Researcher: The target is a CENP-V/GFA domain-containing protein from Sphingomonadales.

Target sequence: MTSDLSFACDCGTVTGTMRVTSGEGDHVVCHCTDCQDLTHHLGHAERLLDAHGGTALYQTRCARMRLDTGRDRLACLHLTDAPTLRWYAACCRTPLFNTFKNGKLPFITILTATCDPARREQVFGPPRGHLFTQDAIGDASQLPKMGTPTLMRRFFVRAIKDIVSGDRRKAALFDATTLEPIATPHRLTGEERAALEGRRTKAGPDPT

Starting minibinder sequence: MTAEEFLRNPNVREFLRDLLIFDYILREVAGVSEEDVRDIMDDTLLMFFRLEFGPQPPENFREFRDLFYRLRDIVFG

In silico complex, binder last:
């Protein structure tokens, strides 16, 4: 089953479509500190994080997202020294996607909370599992964990398809020729990183 | 952690086998440069390591990464 699912930033300027095909993506909940810090840095943590600090994500093939409006308002950042690019709408600071640092390793993750609320639960179904539960807020012992090798194998299959087919050159967030991001990444300053780390230290790794 | 300790973990064995195949396909089928393959492999190794083991001393990741490249040399060298 294939469904086209609209997404938008909070103010409606950046819009587009995610094509969701059964078996071609993984709906997961990520609890890692980087995902939590992203929502705090951009100012949306209360709305986007669940009770355990989880962010619901859909990971799929790189060309399954199409931008419809607001391309000039997209921005991206590196939250840490990790190569992951965090894409957001600069107009309202809504986090939208995660990718690698360039299009050479093709994939895209969309925050499911940005997708059409009338359809997203039916289209995505229940999460396949939870990731980085050691970083979760509160008692994470009951969170159903995803099998790590199965996730990575599924990721490899999708990346191979995109590379071999040439579809990595059709991804909306990267230049078709250079595979460089369509926006210049900002790297968080030392002050910004210190503020995020200070928040975590005060809250502790397991506050309940 | 030693190579033997890593390889006793079934998730590690399964992941490293799949990663060897992925490395081969990138180099030999897709024609990805050795520099880009190494960059992709290092990022992928780190992703799996953090998923499977959580926070660790940095030397444990270095041992894990070195294990992969030794295996790659054994299998494809």

Modeller: All structures and binding outcomes here are computed predictions, not measurements.

Researcher: Does D18->K, in the binder's helix 2, weaken or strengthen its grip on the target?

Modeller: It greatly weakens the predicted grip. Binder D18 lies against target R153 and F156 and forms a salt bridge with R153. Lysine keeps only F156, the pose shifts, and binder E14 also loses its bridge to R153. Putting a positive charge beside that arginine is the likely cause.

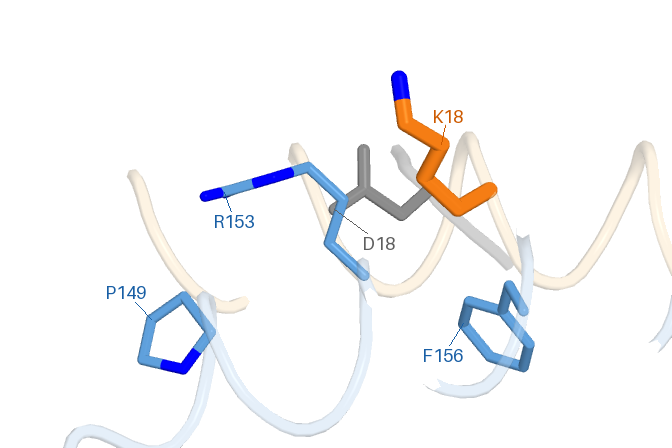
D18->K near target P149, R153 and F156, with the old side chain gray, the new one orange and target residues blue. In every panel, a dashed line is a polar contact in that particular model; the description keeps to bonds found in a majority of the models.

Researcher: Is the I25->F mutant a gain, a loss or neutral for binding?

Modeller: Neutral, as predicted. The helix 2 isoleucine touches target I160, while the larger ring also reaches I163 and V164. Contacts elsewhere come and go, and the extra hydrophobic reach brings no clear benefit, so the baseline remains the starting design.

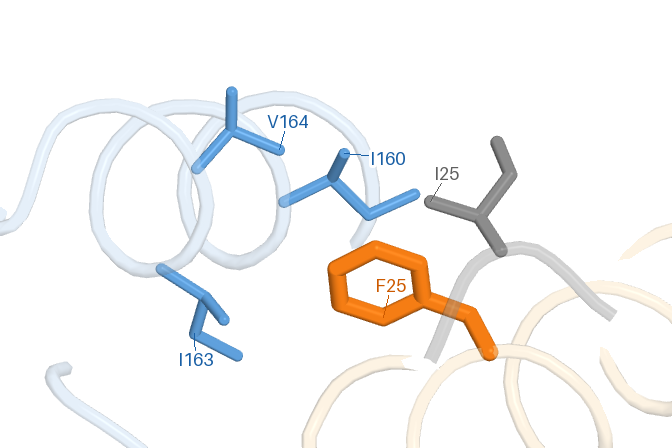
I25->F with target I160, I163 and V164.

Researcher: How does binding shift, if at all, with N11->D?

Modeller: Predicted binding hardly shifts. Both side chains rest against target P149 from helix 2. They are similar in size, and proline offers the new charge no partner.

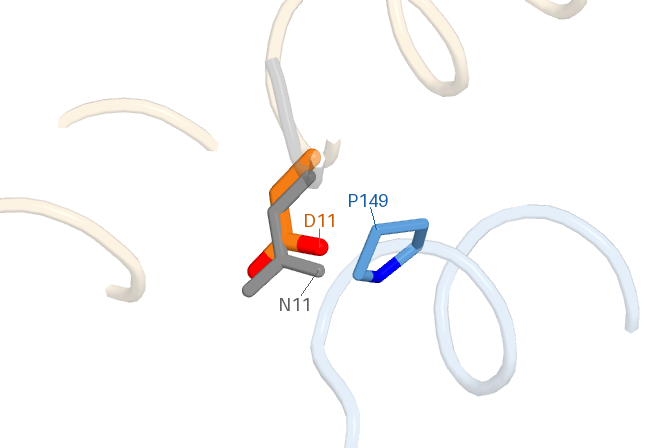
N11->D beside target P149.

Researcher: Would F22->M/I25->Q disrupt binding?

Modeller: Yes, binding is predicted to weaken. Binder F22, in helix 2, sits among target L105, F156, A159 and I160, and methionine keeps only F156 and I160. The polar glutamine just grazes I160, where isoleucine fits snugly. Poorer coverage of this hydrophobic patch probably explains the loss, though neither replacement can be blamed alone.

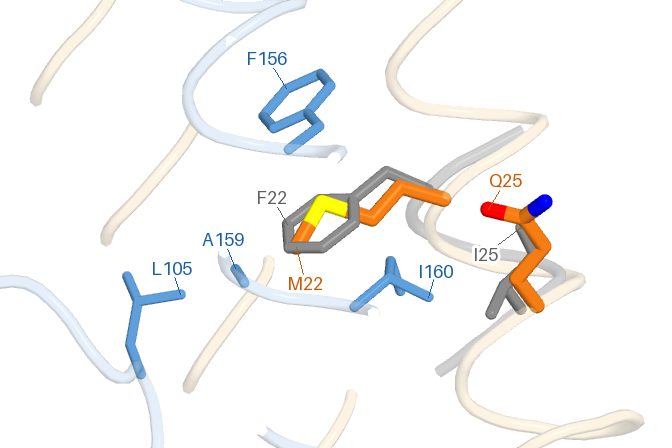
F22->M/I25->Q with target L105, F156, A159 and I160.

Researcher: Does L26->I loosen or tighten the grip?

Modeller: It tightens the modelled grip, and this mutant becomes the baseline. Either side chain meets target I163 from helix 2, but now binder F22 also reaches I163, and binder A30 touches target V164. Isoleucine branches closer to the backbone, which may let its neighbours settle against the target helix.

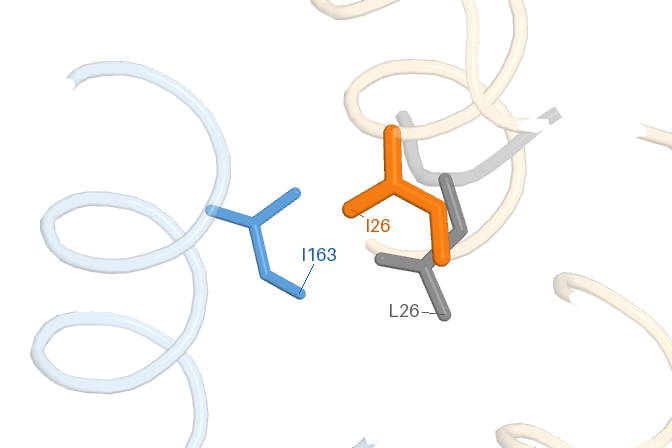
L26->I beside target I163.

Researcher: Label L19->M/A30->M as gain, loss or neutral.

Modeller: A large predicted loss. Within helix 2, position 19 still touches target F156, and position 30 adds target I163 to its contact with V164. However, binder F22 and I26 both lose I163. The bulkier M30 may crowd them out, although its effect can't be separated from that of M19.

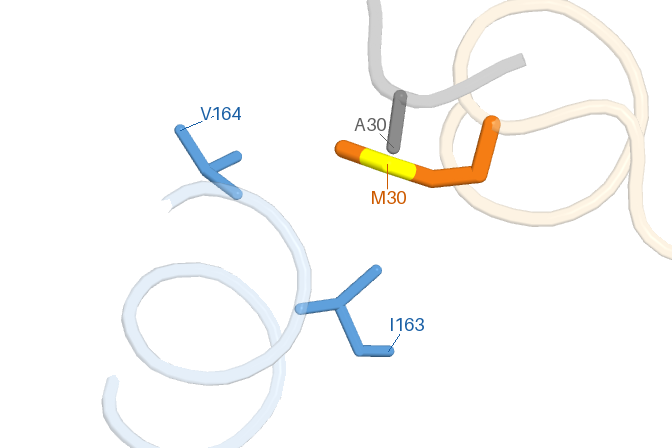
A30->M with target I163 and V164.

Researcher: Which way, if any, does binding move with F15->W/F22->R?

Modeller: Sharply downward, in the prediction. Binder F15, in helix 2, lies on target M152 and F156, whereas tryptophan touches P149 instead. Arginine at 22 keeps target F156 and hydrogen bonds to the M152 backbone, but gives up A159, I160 and I163. The binder also changes pose. A larger ring and a charge in a hydrophobic patch could each contribute.

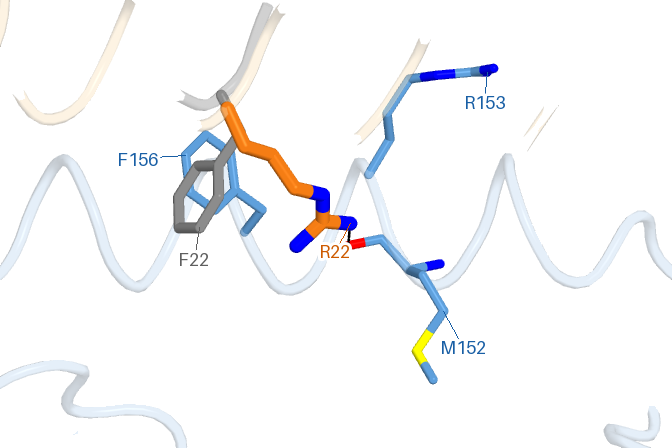
F22->R with target M152, R153 and F156, the old binder overlaid on the new pose.

Researcher: Would I25->M disrupt binding?

Modeller: No, predicted binding looks undisturbed. Methionine covers target I160 as isoleucine does, suggesting that either nonpolar chain serves. Binder M47 loses target F100 at no evident cost, and the baseline keeps I25.

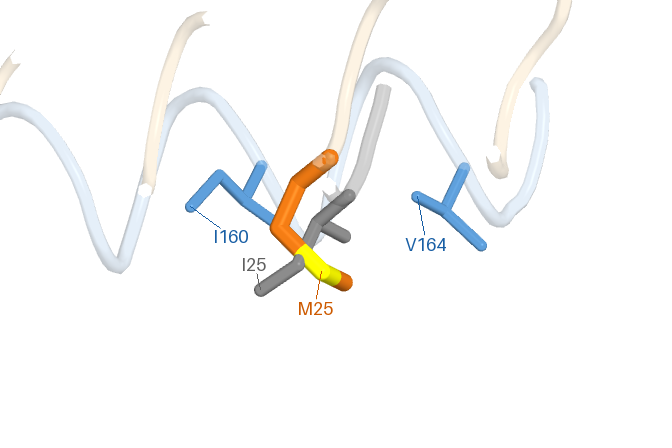
I25->M with target I160 and V164.

Researcher: Does D39->E, in helix 3, weaken or strengthen the grip?

Modeller: It strengthens the computed grip. Aspartate forms a salt bridge with target K101 alone. Glutamate keeps that bridge, lies along K101, bridges to target K104 and hydrogen bonds to N102. Its extra methylene seems to carry the same charge farther into this lysine-bearing loop. E39 joins I26 in the baseline.

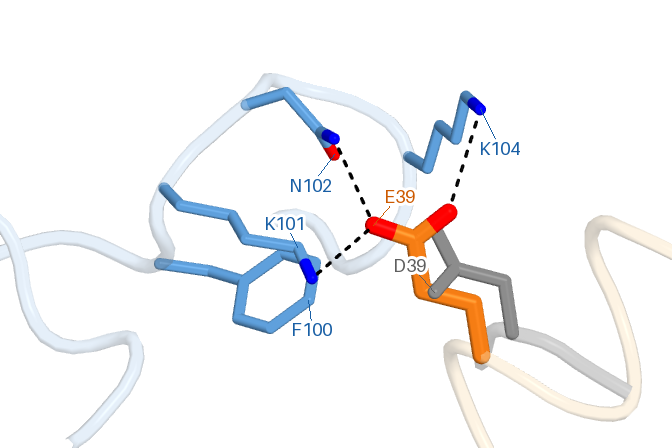
D39->E with target F100, K101, N102 and K104.

Researcher: Is E14->D a gain, a loss or neutral?

Modeller: Neutral, by prediction. The helix 2 glutamate rests on target P149 and pairs with R153. The shorter aspartate only brushes P149 and loses the salt bridge, so that bridge appears dispensable.

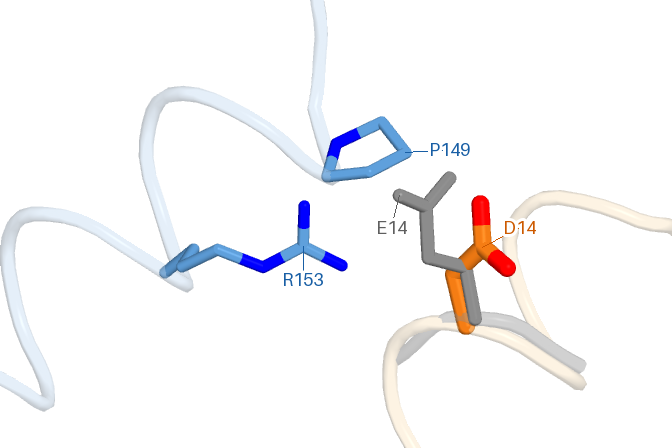
E14->D with target P149 and R153.

Researcher: How does binding shift with I25->M, now that the baseline has E39?

Modeller: It is expected to stay about level. Methionine again takes over the contact with target I160, and again isn't carried forward.

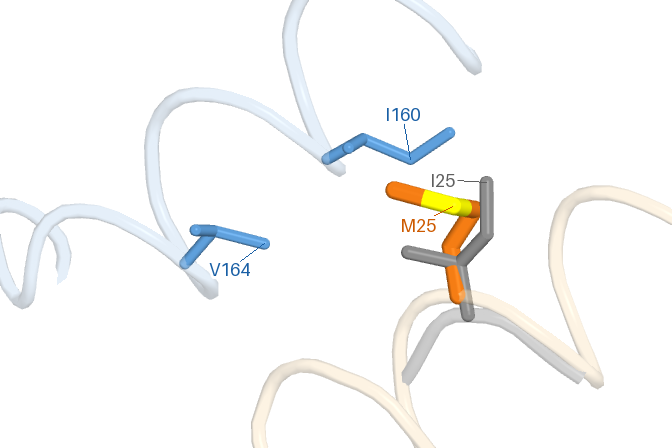
I25->M near target I160 and V164.

Researcher: Would R70->E disrupt binding?

Modeller: No, modelled binding is about the same. This helix 4 position makes no lasting target contact with either side chain, which probably explains why reversing its charge matters so little.

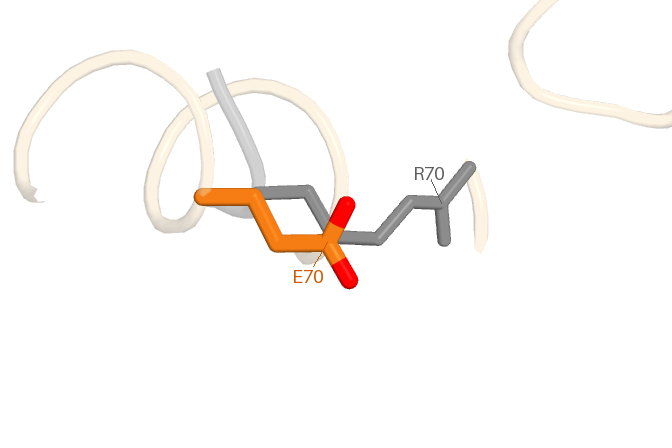
R70->E, with no target residue near enough to draw.

Researcher: Does F22->Y weaken or strengthen the grip?

Modeller: It weakens the predicted grip. Phenylalanine nestles among target L105, F156, A159, I160 and I163, while tyrosine retains only F156 and I160. The added hydroxyl needs room and a hydrogen-bond partner, and this nonpolar site may offer neither.

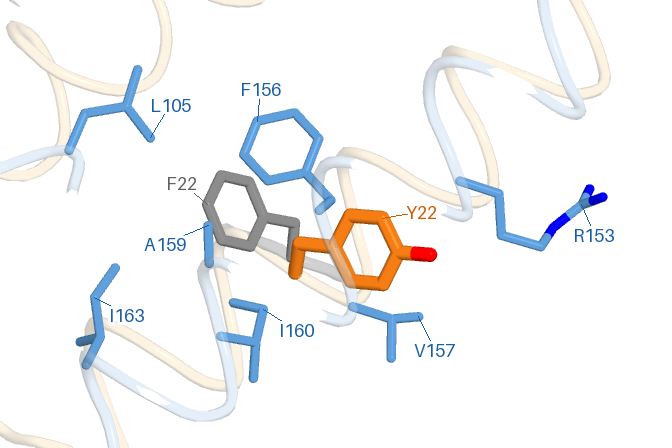
F22->Y with target L105, R153, F156, V157, A159, I160 and I163.

Researcher: Label the E14->I/L19->A mutant as gain, loss or neutral.

Modeller: A predicted gain, and both replacements enter the baseline. Binder I14 stays on target P149 but can't bridge to R153. Binder A19 still touches target F156, and binder A30 now reaches target I163. A smaller residue at 19 might let helix 2 sit closer, but this pair alone doesn't show which replacement helps.

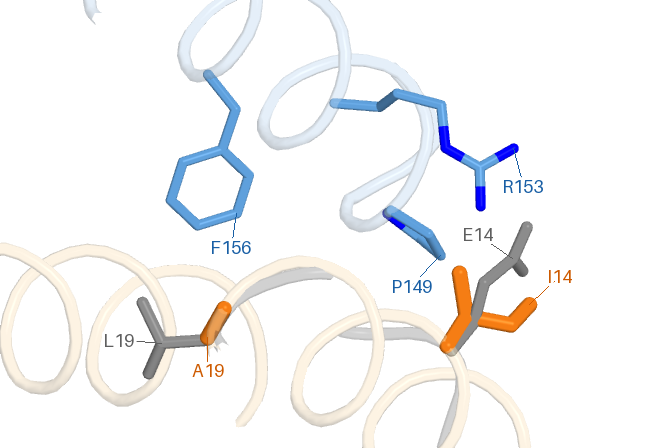
E14->I/L19->A with target P149, R153 and F156.

Researcher: How does binding shift, if at all, with M47->V?

Modeller: It doesn't shift appreciably in the prediction. The helix 3 methionine touches target M152 and F155, and the shorter valine keeps just M152. Reaching F155 from here seems optional.

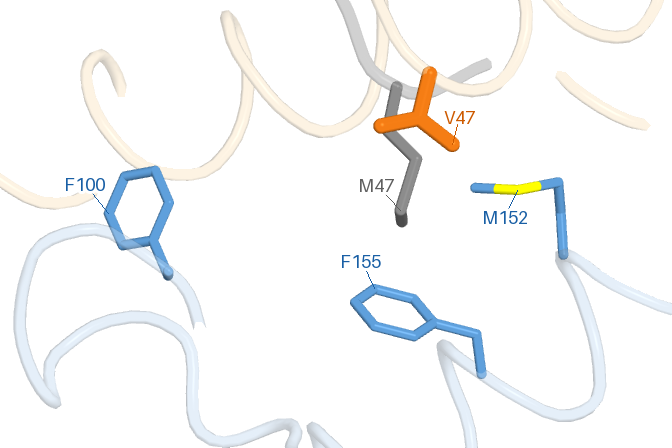
M47->V with target F100, M152 and F155.

Researcher: Would T2->S/I14->E disrupt binding?

Modeller: No, computed binding looks undisturbed, and the baseline stands. Binder position 2, in a loop, has no stable target contact either way. Glutamate at 14 keeps target P149 and restores the R153 bridge, while binder R50 loses target F132. Since undoing I14 has so little apparent effect, L19->A probably accounts for the earlier gain.

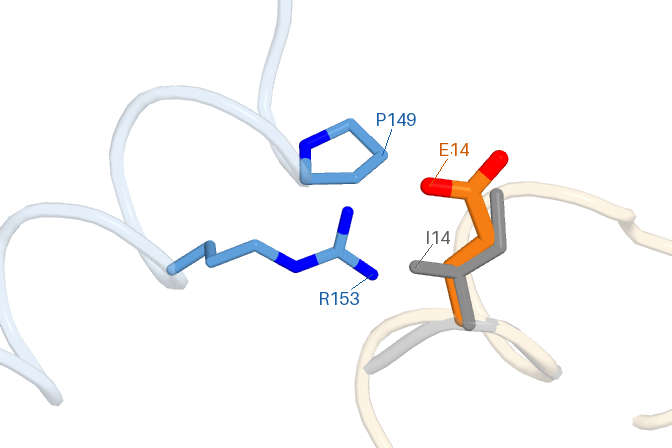
I14->E with target P149 and R153.

Researcher: Does M47->L loosen or tighten the grip?

Modeller: Neither, the predicted grip is essentially unchanged. Leucine keeps target M152 and F155 and adds F100. Binder L46 also gains target P83, and binder L51 gains target M152. The contacts don't explain why this brings no benefit, and M47 stays.

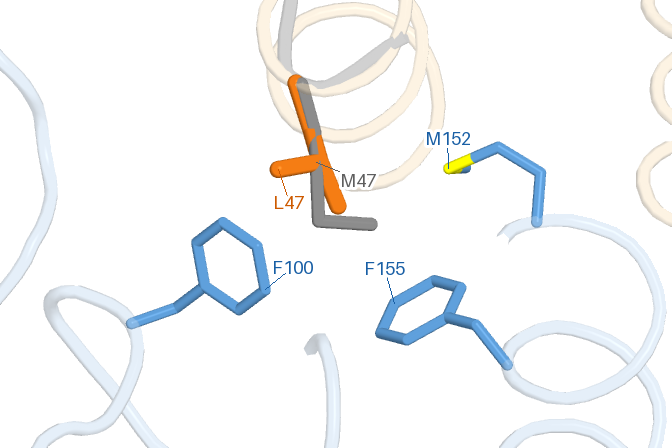
M47->L with target F100, M152 and F155.

Researcher: Which design is best overall?

Modeller: The one carrying E14->I/L19->A/L26->I/D39->E. It is predicted to bind far better than the starting design, and its interface is modelled with confidence.

Final sequence: MTAEEFLRNPNVRIFLRDALIFDYIIREVAGVSEEDVREIMDDTLLMFFRLEFGPQPPENFREFRDLFYRLRDIVFG

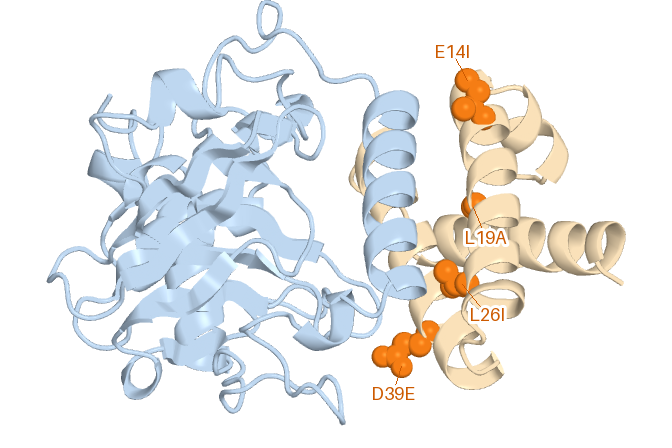
The whole final complex, with the target pale blue, the binder pale orange and side chains that differ from the start as orange spheres.

Researcher: What does this target want from a binder?

Modeller: The predictions favor a close nonpolar fit between binder helix 2 and the target helix bearing M152, F156, A159, I160, I163 and V164. Phenylalanine at binder position 22 appears central, since every mutant replacing it fares worse, though only tyrosine is tried alone. Around it, they favor isoleucine at 26 and probably alanine at 19. Keeping binder F15 and A30 looks prudent, on the evidence of paired replacements only.

Beside that patch, they favor acidic side chains facing the target's positive ones: binder D18 against target R153, and the longer glutamate at binder 39 against target K101 and K104. Binder D36, I40, T44, F48 and L51 also line the interface from helix 3, but their preferences are untested.

Other binder positions are more forgiving. Position 14 accepts glutamate, aspartate or isoleucine, 11 accepts aspartate, and 25 and 47 tolerate each hydrophobic alternative tried, with no reward for extra contacts. The predictions argue against a positive charge at binder 18, polar or charged groups at 22 and, less certainly, added bulk at 15 or 30.